# A nanobody against a Brevibacillus minor capsid protein

The target is a minor capsid protein from Brevibacillus, or possibly one domain of it.

Target sequence: MNFKDYVAQDTRLVFFNPDEFGEIHHVGGRDICIVIDHEELTRRKANTTNPDDGIHDAEILFYAKREDFAGRPAIDGFLTMDGKQYRVTSVQEDAFSYTIALAATRS

Starting nanobody: EVQLVESGGGQVETGGSLRLSCQASGSTSSIDEMAWFRQRPGKEREFVATISVKYDITTYGSSVKGRFTISRDNAKSTVYLQMNSLKPEDTAVYYCYANVLFVASWGQGTQVTVSS

Co-folded model of the target and the binder:
């Protein structure tokens, strides 16, 4: 059972708990609890056949509670995480969470 | 809703300085982060600097770090961009940005022109 299945089975209170699986990160000017999933990003990169799918250049993939957002994050939108600026390259959504991929900005 | 109005743009010589201001109005107590972006003609909008409202944590684009300083006046819901040691490459329309729970608001932009 993967992360998405746990969230769909309403176990997110444990998953997004900083004493369990989540970690507090400074994101978009706010401190929120997220889960960074390096293994899933690696798996998606291995399975992509489309270099423009938002995964190819991604450096971070993370899960966040929908309640921490006013709405769906925009593709190609900007997001600061822990003092570094990123571009949002992929957003997936379920009933209670977002899965967000970030690529570094080139300035 | 948040409305943003930039001011302070203009023409300046290479090596000169300019200060941009952005006044926020509307639901300003909800703003998490304010920033400056810029866009040269024919290019995509690029990040310049950001400041978190609660913590005053600042982040800069690599091309402006050390030359530009972002700051704010919380009482006036205003963010500033002090631009020093200006170069012709800094010529662009500068846009103010505000973030409320990851929803962006943008200003109309102000032109900065750096002559050689």
């Amino acid at each position: 059972m993967n992360f998405k299945d746990y969230v769909a089975q309403d176990t997110r209170l444990v998953f997004f708990n900083p004493d369990e699986f989540g970690e507090i990160h400074h994101v978009g000017g706010r401190d929120i609890c997220i889960v960074i999933d390096h293994e899933e990003l690696t798996r998606r990169k291995a399975n992509t056949t489309n270099p423009d799918d938002g995964i190819h250049d991604a450096e971070i993939l993370f899960y966040a509670k929908r309640e921490d957002f006013a709405g769906r994050p925009a593709i190609d939108g900007f997001l600061t995480m822990d003092g570094k600026q990123y571009r949002v390259t992929s957003v997936q959504e379920d009933a209670f969470s977002y899965t967000i991929a970030l690529a570094a900005t080139r300035s | 809703e948040v409305q943003l109005v930039e001011s302070g743009g203009g023409q300046v010589e290479t090596g000169g300085s300019l200060r941009l201001s952005c006044q926020a109005s509307g639901s300003t107590s909800s703003i998490d982060e304010m920033a400056w972006f810029r866009q040269r003609p024919g290019k995509e909008r690029e990040f310049v600097a950001t400041i978190s409202v609660k913590y005053d944590i600042t982040t800069y684009g690599s091309s402006v770090k050390g030359r530009f300083t972002i700051s704010r006046d919380n009482a006036k819901s205003t963010v500033y961009l002090q631009m020093n040691s200006l170069k012709p490459e800094d010529t662009a329309v500068y846009y103010c940005y505000a973030n409320v729970l990851f929803v962006a608001s943008w200003g109309q932009g102000t032109q900065v022109t750096v002559s050689s």

The site includes the strands and loop from target His26 to Ile32, a helix carrying Glu67 and Asp68, the loop after it, and the strand holding Phe78 and Thr80. Numbering is sequential along each chain, with no antibody scheme. All structures and outcomes here are model predictions, untested by experiment.

Each mutant is compared with the parent sequence, the best design so far. Edited residues belong to the nanobody, and the residues they touch belong to the target.

## Around target Arg30 and Phe69

Asp32 in CDR1 lies against Gly29 and forms a salt bridge with Arg30, while Tyr55 in CDR2 touches His26 and hydrogen-bonds to Asp31. Would Asp32 to Leu with Tyr55 to Arg leave binding unaffected? No, predicted binding drops sharply, and no reliable complex emerges. Leucine cannot keep the salt bridge, but the two edits' effects cannot be separated.

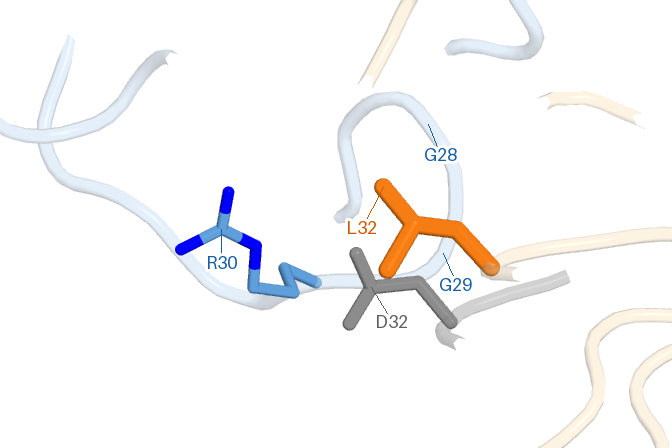
Asp32 to Leu near target Gly29 and Arg30, with the old side chain gray, the new one orange and target residues blue. Each close-up shows one of several predicted models, with close polar atoms joined by dashes; a bond that most other predictions lack is treated as absent in the text.

Phe102 in CDR3 nestles among Val27, Gly28, Ile32, Asp68, Phe69 and Leu79. Should Phe102 to Leu be a priority? No, predicted binding falls. Leucine reaches only Gly28 and Phe69, and probably underfills this largely hydrophobic pocket.

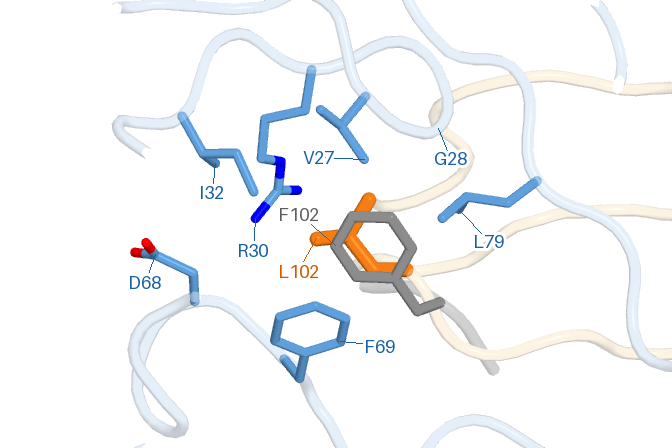
Phe102 to Leu among target Val27, Ile32, Phe69 and Leu79.

Asn99 in CDR3 hydrogen-bonds to the Gly28 backbone. Does binding get better or worse with Asn99 to Tyr? Most likely worse, by prediction. Tyrosine touches Gly28 and Leu79 and bonds to the Phe78 backbone instead. These contacts do not explain the loss, though the ring may be too bulky.

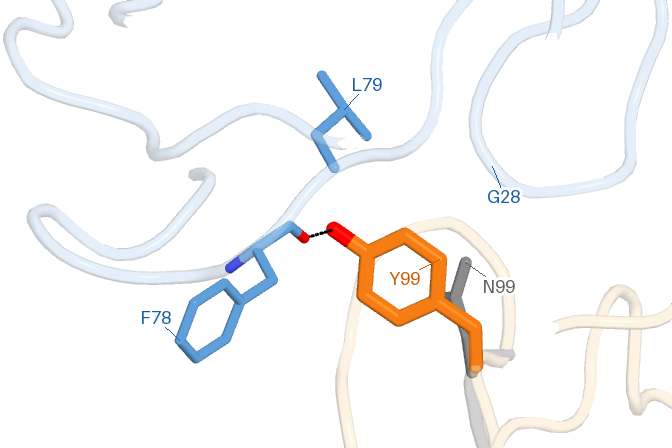
Asn99 to Tyr near target Gly28, Phe78 and Leu79.

Leu101 in CDR3 rests on Arg30 and Ala70, and its backbone hydrogen-bonds to that of Ala70. Is binding indifferent to Leu101 to Pro? No, modelled binding is far weaker, with no dependable placement. Proline lacks an amide hydrogen and restricts the backbone, so it plausibly disrupts that pairing.

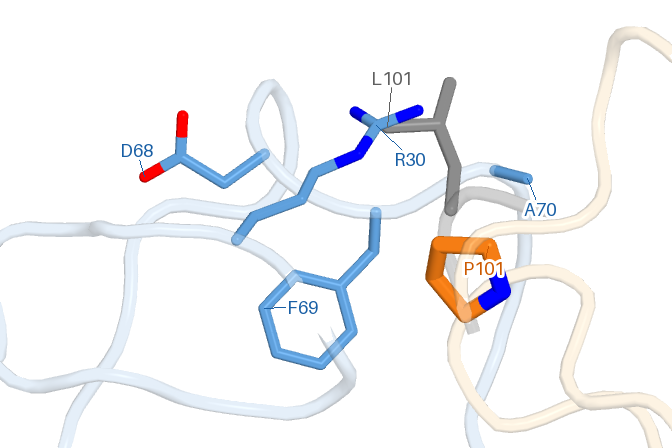
Leu101 to Pro near target Arg30, Phe69 and Ala70.

Phe102 occupies the pocket lined by Val27, Ile32 and Phe69. Is Phe102 to Trp worth making? No, predicted binding falls steeply, and the nanobody's position becomes uncertain. The larger ring may be hard to accommodate.

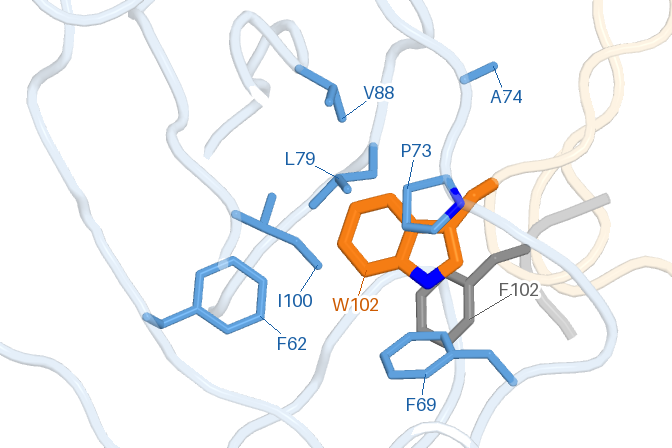
Phe102 to Trp with target Phe62, Phe69, Pro73 and Leu79.

## CDR1 and the other loops

Glu33 in CDR1 touches Gly28 and hydrogen-bonds to Thr80. Which way does Glu33 to Ser move binding? Far downward in the prediction, which finds no convincing complex. Serine is probably too short to reach Thr80.

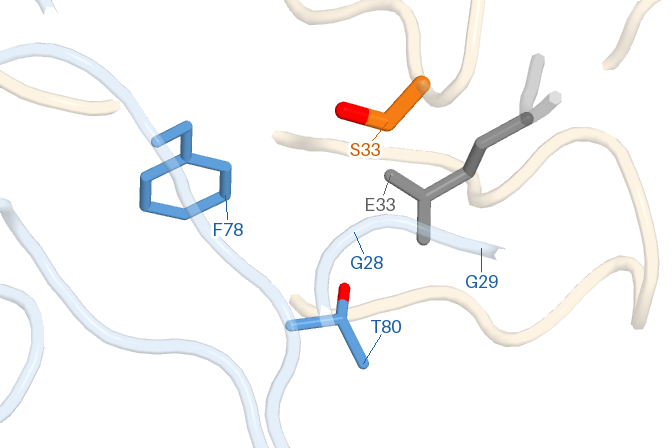
Glu33 to Ser near target Gly28 and Thr80.

Asp32 pairs with Arg30, and Phe102 sits against Val27, Ile32 and Phe69. Would Asp32 to Phe with Phe102 to Met go unnoticed? No, computed binding drops greatly, without a settled arrangement. A charge pair and an aromatic ring disappear together, so either edit could be responsible.

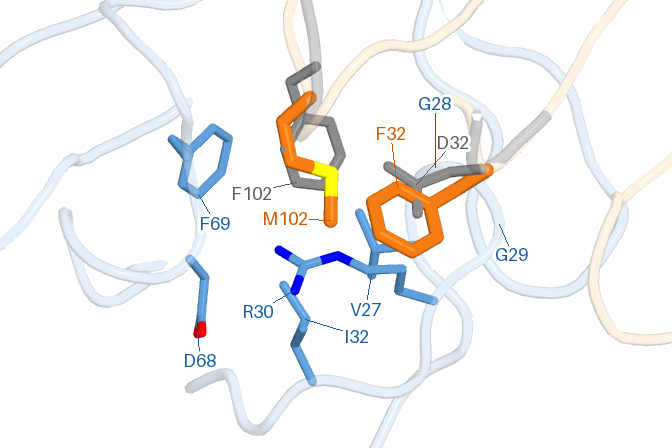
Asp32 to Phe and Phe102 to Met near target Arg30, Ile32 and Phe69.

Asp32 contacts Gly29 as well as Arg30. Should Asp32 to Tyr alone be prioritized? No, predicted binding falls, again with no trustworthy placement. A neutral ring seems a poor substitute for an acid facing arginine.

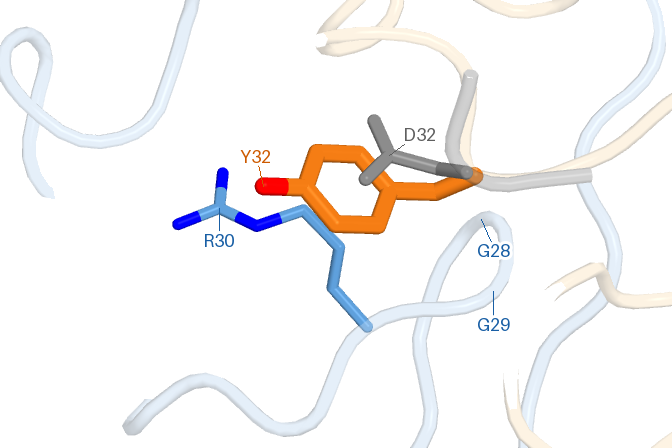
Asp32 to Tyr near target Gly29 and Arg30.

Tyr55 touches His26 and bonds to Asp31, while Phe102 occupies its pocket. Does Tyr55 to His with Phe102 to Trp help or hurt? It is predicted to hurt. Histidine keeps only His26. Tryptophan bonds to the Asp68 backbone but loses Ile32, and nanobody Asn99 releases Gly28. Tryptophan can thus be modelled in the pocket, though the contacts leave unclear why this pair suffers less than tryptophan alone.

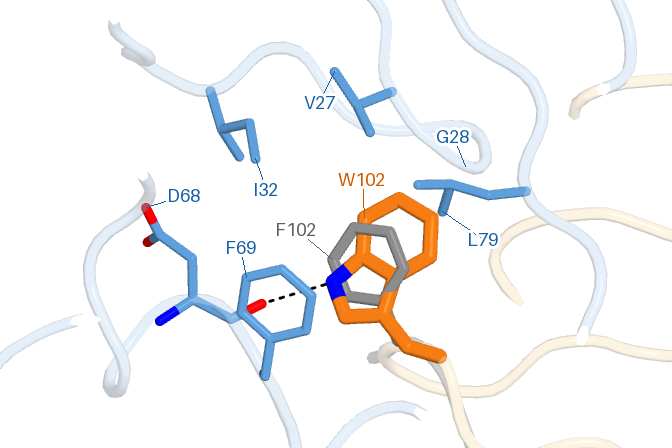
Phe102 to Trp among target Val27, Asp68, Phe69 and Leu79.

## The CDR2 side, near target His26

Ser52 in CDR2 only grazes His26 and Gly29. Would Ser52 to Asp leave binding unchanged? No, predicted binding rises, and this mutant becomes the parent sequence. Aspartate hydrogen-bonds to His26, and nanobody Lys54 gains a salt bridge with target Asp31. The carboxylate probably supplies a well-placed partner for the histidine.

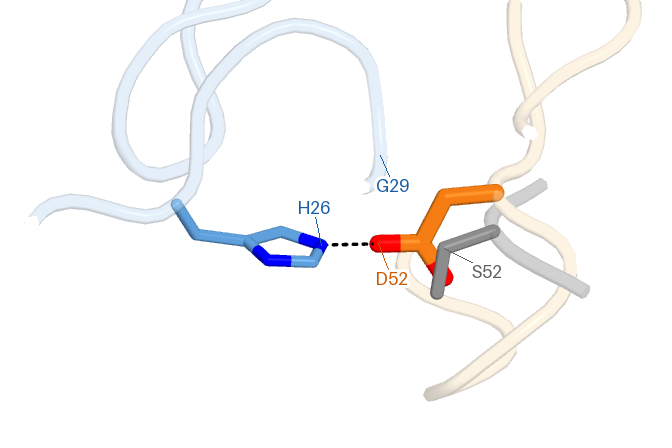
Ser52 to Asp near target His26 and Gly29.

Tyr55 meets His26 and Asp31, and Leu101 meets Arg30 and Ala70. Does Tyr55 to Arg with Leu101 to Arg deserve priority? Yes, predicted binding rises, and both edits join the parent sequence.

Arg55 stays against His26 and forms a salt bridge with Asp31, while nanobody Lys54 loses its own. Arg101 keeps leucine's contacts, including the Ala70 backbone bond, and adds Phe69 and a bond to the Glu67 backbone. These gains may outweigh its closeness to the like-charged Arg30, but neither edit can be credited alone. Arg55's presence here suggests that Leu32 was the trouble in the first mutant, although the parent differs.

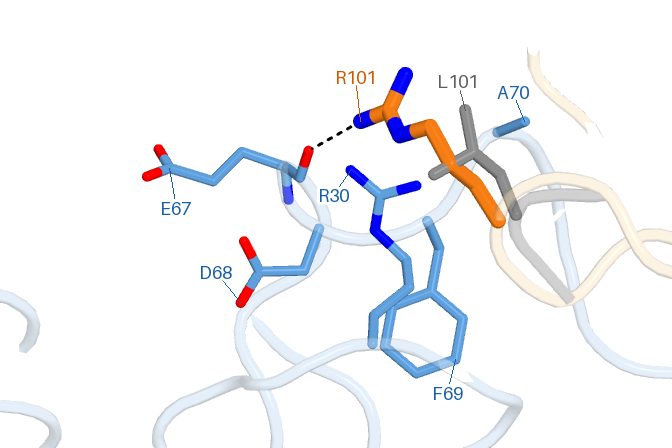
Leu101 to Arg near target Arg30, Glu67, Phe69 and Ala70.

Ile57 in CDR2 touched His26 at the start but now has no steady contact. Is binding better or worse with Ile57 to Thr? Most likely neither, by prediction. Threonine also stays clear of the target, which probably explains the tie. The parent sequence keeps isoleucine.

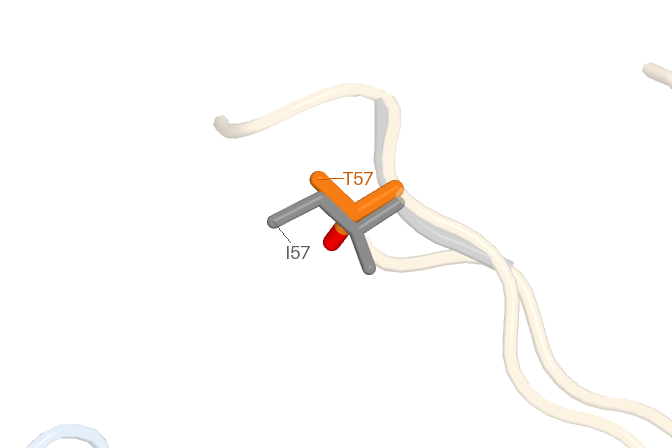
Ile57 to Thr, with no target residue close enough to draw.

Asp52 lies against His26 and hydrogen-bonds to it. Is Asp52 to Glu a neutral edit? No, expected binding drops. Glutamate keeps that bond and adds Gly29, but nanobody Asp32 loses its packing on Gly29, and Glu33 its packing on Thr80. Despite new hydrogen bonds elsewhere, the longer chain may nudge CDR1 out of place.

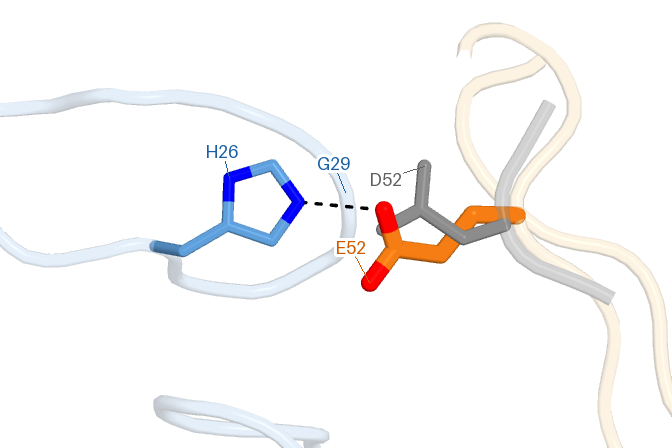
Asp52 to Glu near target His26 and Gly29.

## The loops and neighbouring framework

Ala104 in CDR3 has no lasting target contact. Should Ala104 to Gly be prioritized? Yes, predicted binding rises, and the edit enters the parent sequence. Glycine makes no steady contact either, but its flexibility may let the loop settle differently. Nanobody Tyr97 gains Gly77, Trp106 replaces Phe47 against Phe78, and Asn99 moves its backbone partner from Gly28 to Phe78.

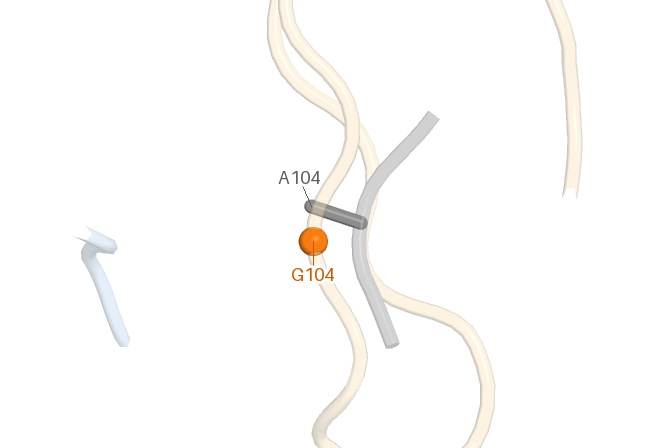
Ala104 to Gly, with no target residue close enough to draw.

Asp32 still touches Gly29 and pairs with Arg30. Does Asp32 to Lys strengthen or weaken binding? It is predicted to weaken it. Lysine touches both residues but cannot form the salt bridge, and nanobody Asn99 loses its bond to Phe78. Every replacement tried at position 32 removes the negative charge, a likely common cause.

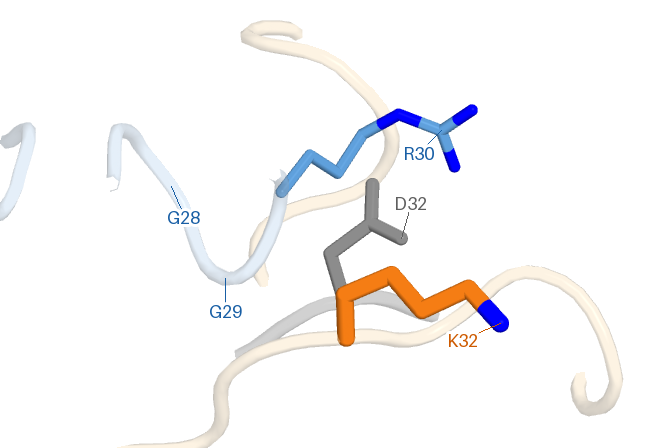
Asp32 to Lys near target Gly29 and Arg30.

Ile57 still lacks a steady partner. Would Ile57 to Thr leave this parent's binding unaffected? Yes, predicted binding is essentially unchanged. Threonine makes no steady contact, a few gains elsewhere bring no evident benefit, and isoleucine stays.

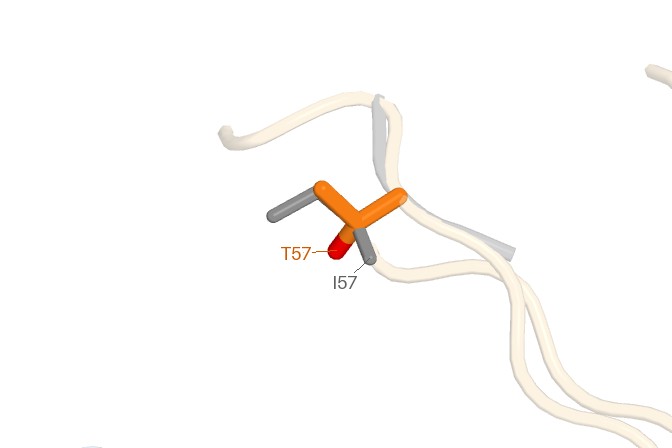
Ile57 to Thr, with no target residue near enough to show.

## What this target wants

The best design carries Ser52 to Asp, Tyr55 to Arg, Leu101 to Arg and Ala104 to Gly. It is predicted to bind far better than the start, with a confidently modelled interface.

Final nanobody: EVQLVESGGGQVETGGSLRLSCQASGSTSSIDEMAWFRQRPGKEREFVATIDVKRDITTYGSSVKGRFTISRDNAKSTVYLQMNSLKPEDTAVYYCYANVRFVGSWGQGTQVTVSS

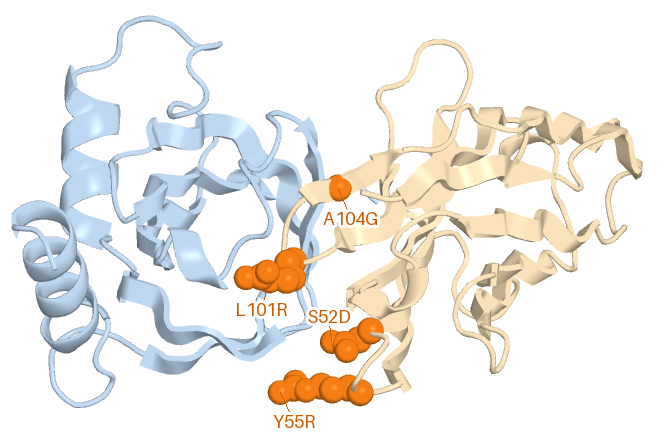
The final complex, with the target pale blue, the nanobody pale orange and the changed side chains as orange spheres.

In CDR1, the predictions favor Asp32 facing target Arg30 and Glu33 reaching target Thr80. In CDR2, they favor the short acid Asp52 beside target His26. Arg55, facing target Asp31, is favored together with Arg101, whose backbone pairs with target Ala70. Position 57 accepts isoleucine or threonine.

In CDR3, they favor compact, polar Asn99, phenylalanine at 102 in the hydrophobic pocket, and flexible Gly104. Nanobody Phe37, Tyr97 and Trp106 gather around target Phe78, though none was varied.

The predictions argue against removing or reversing the charge at 32, serine at 33, a longer acid at 52, tyrosine at 99, proline at 101, and leucine or tryptophan at 102.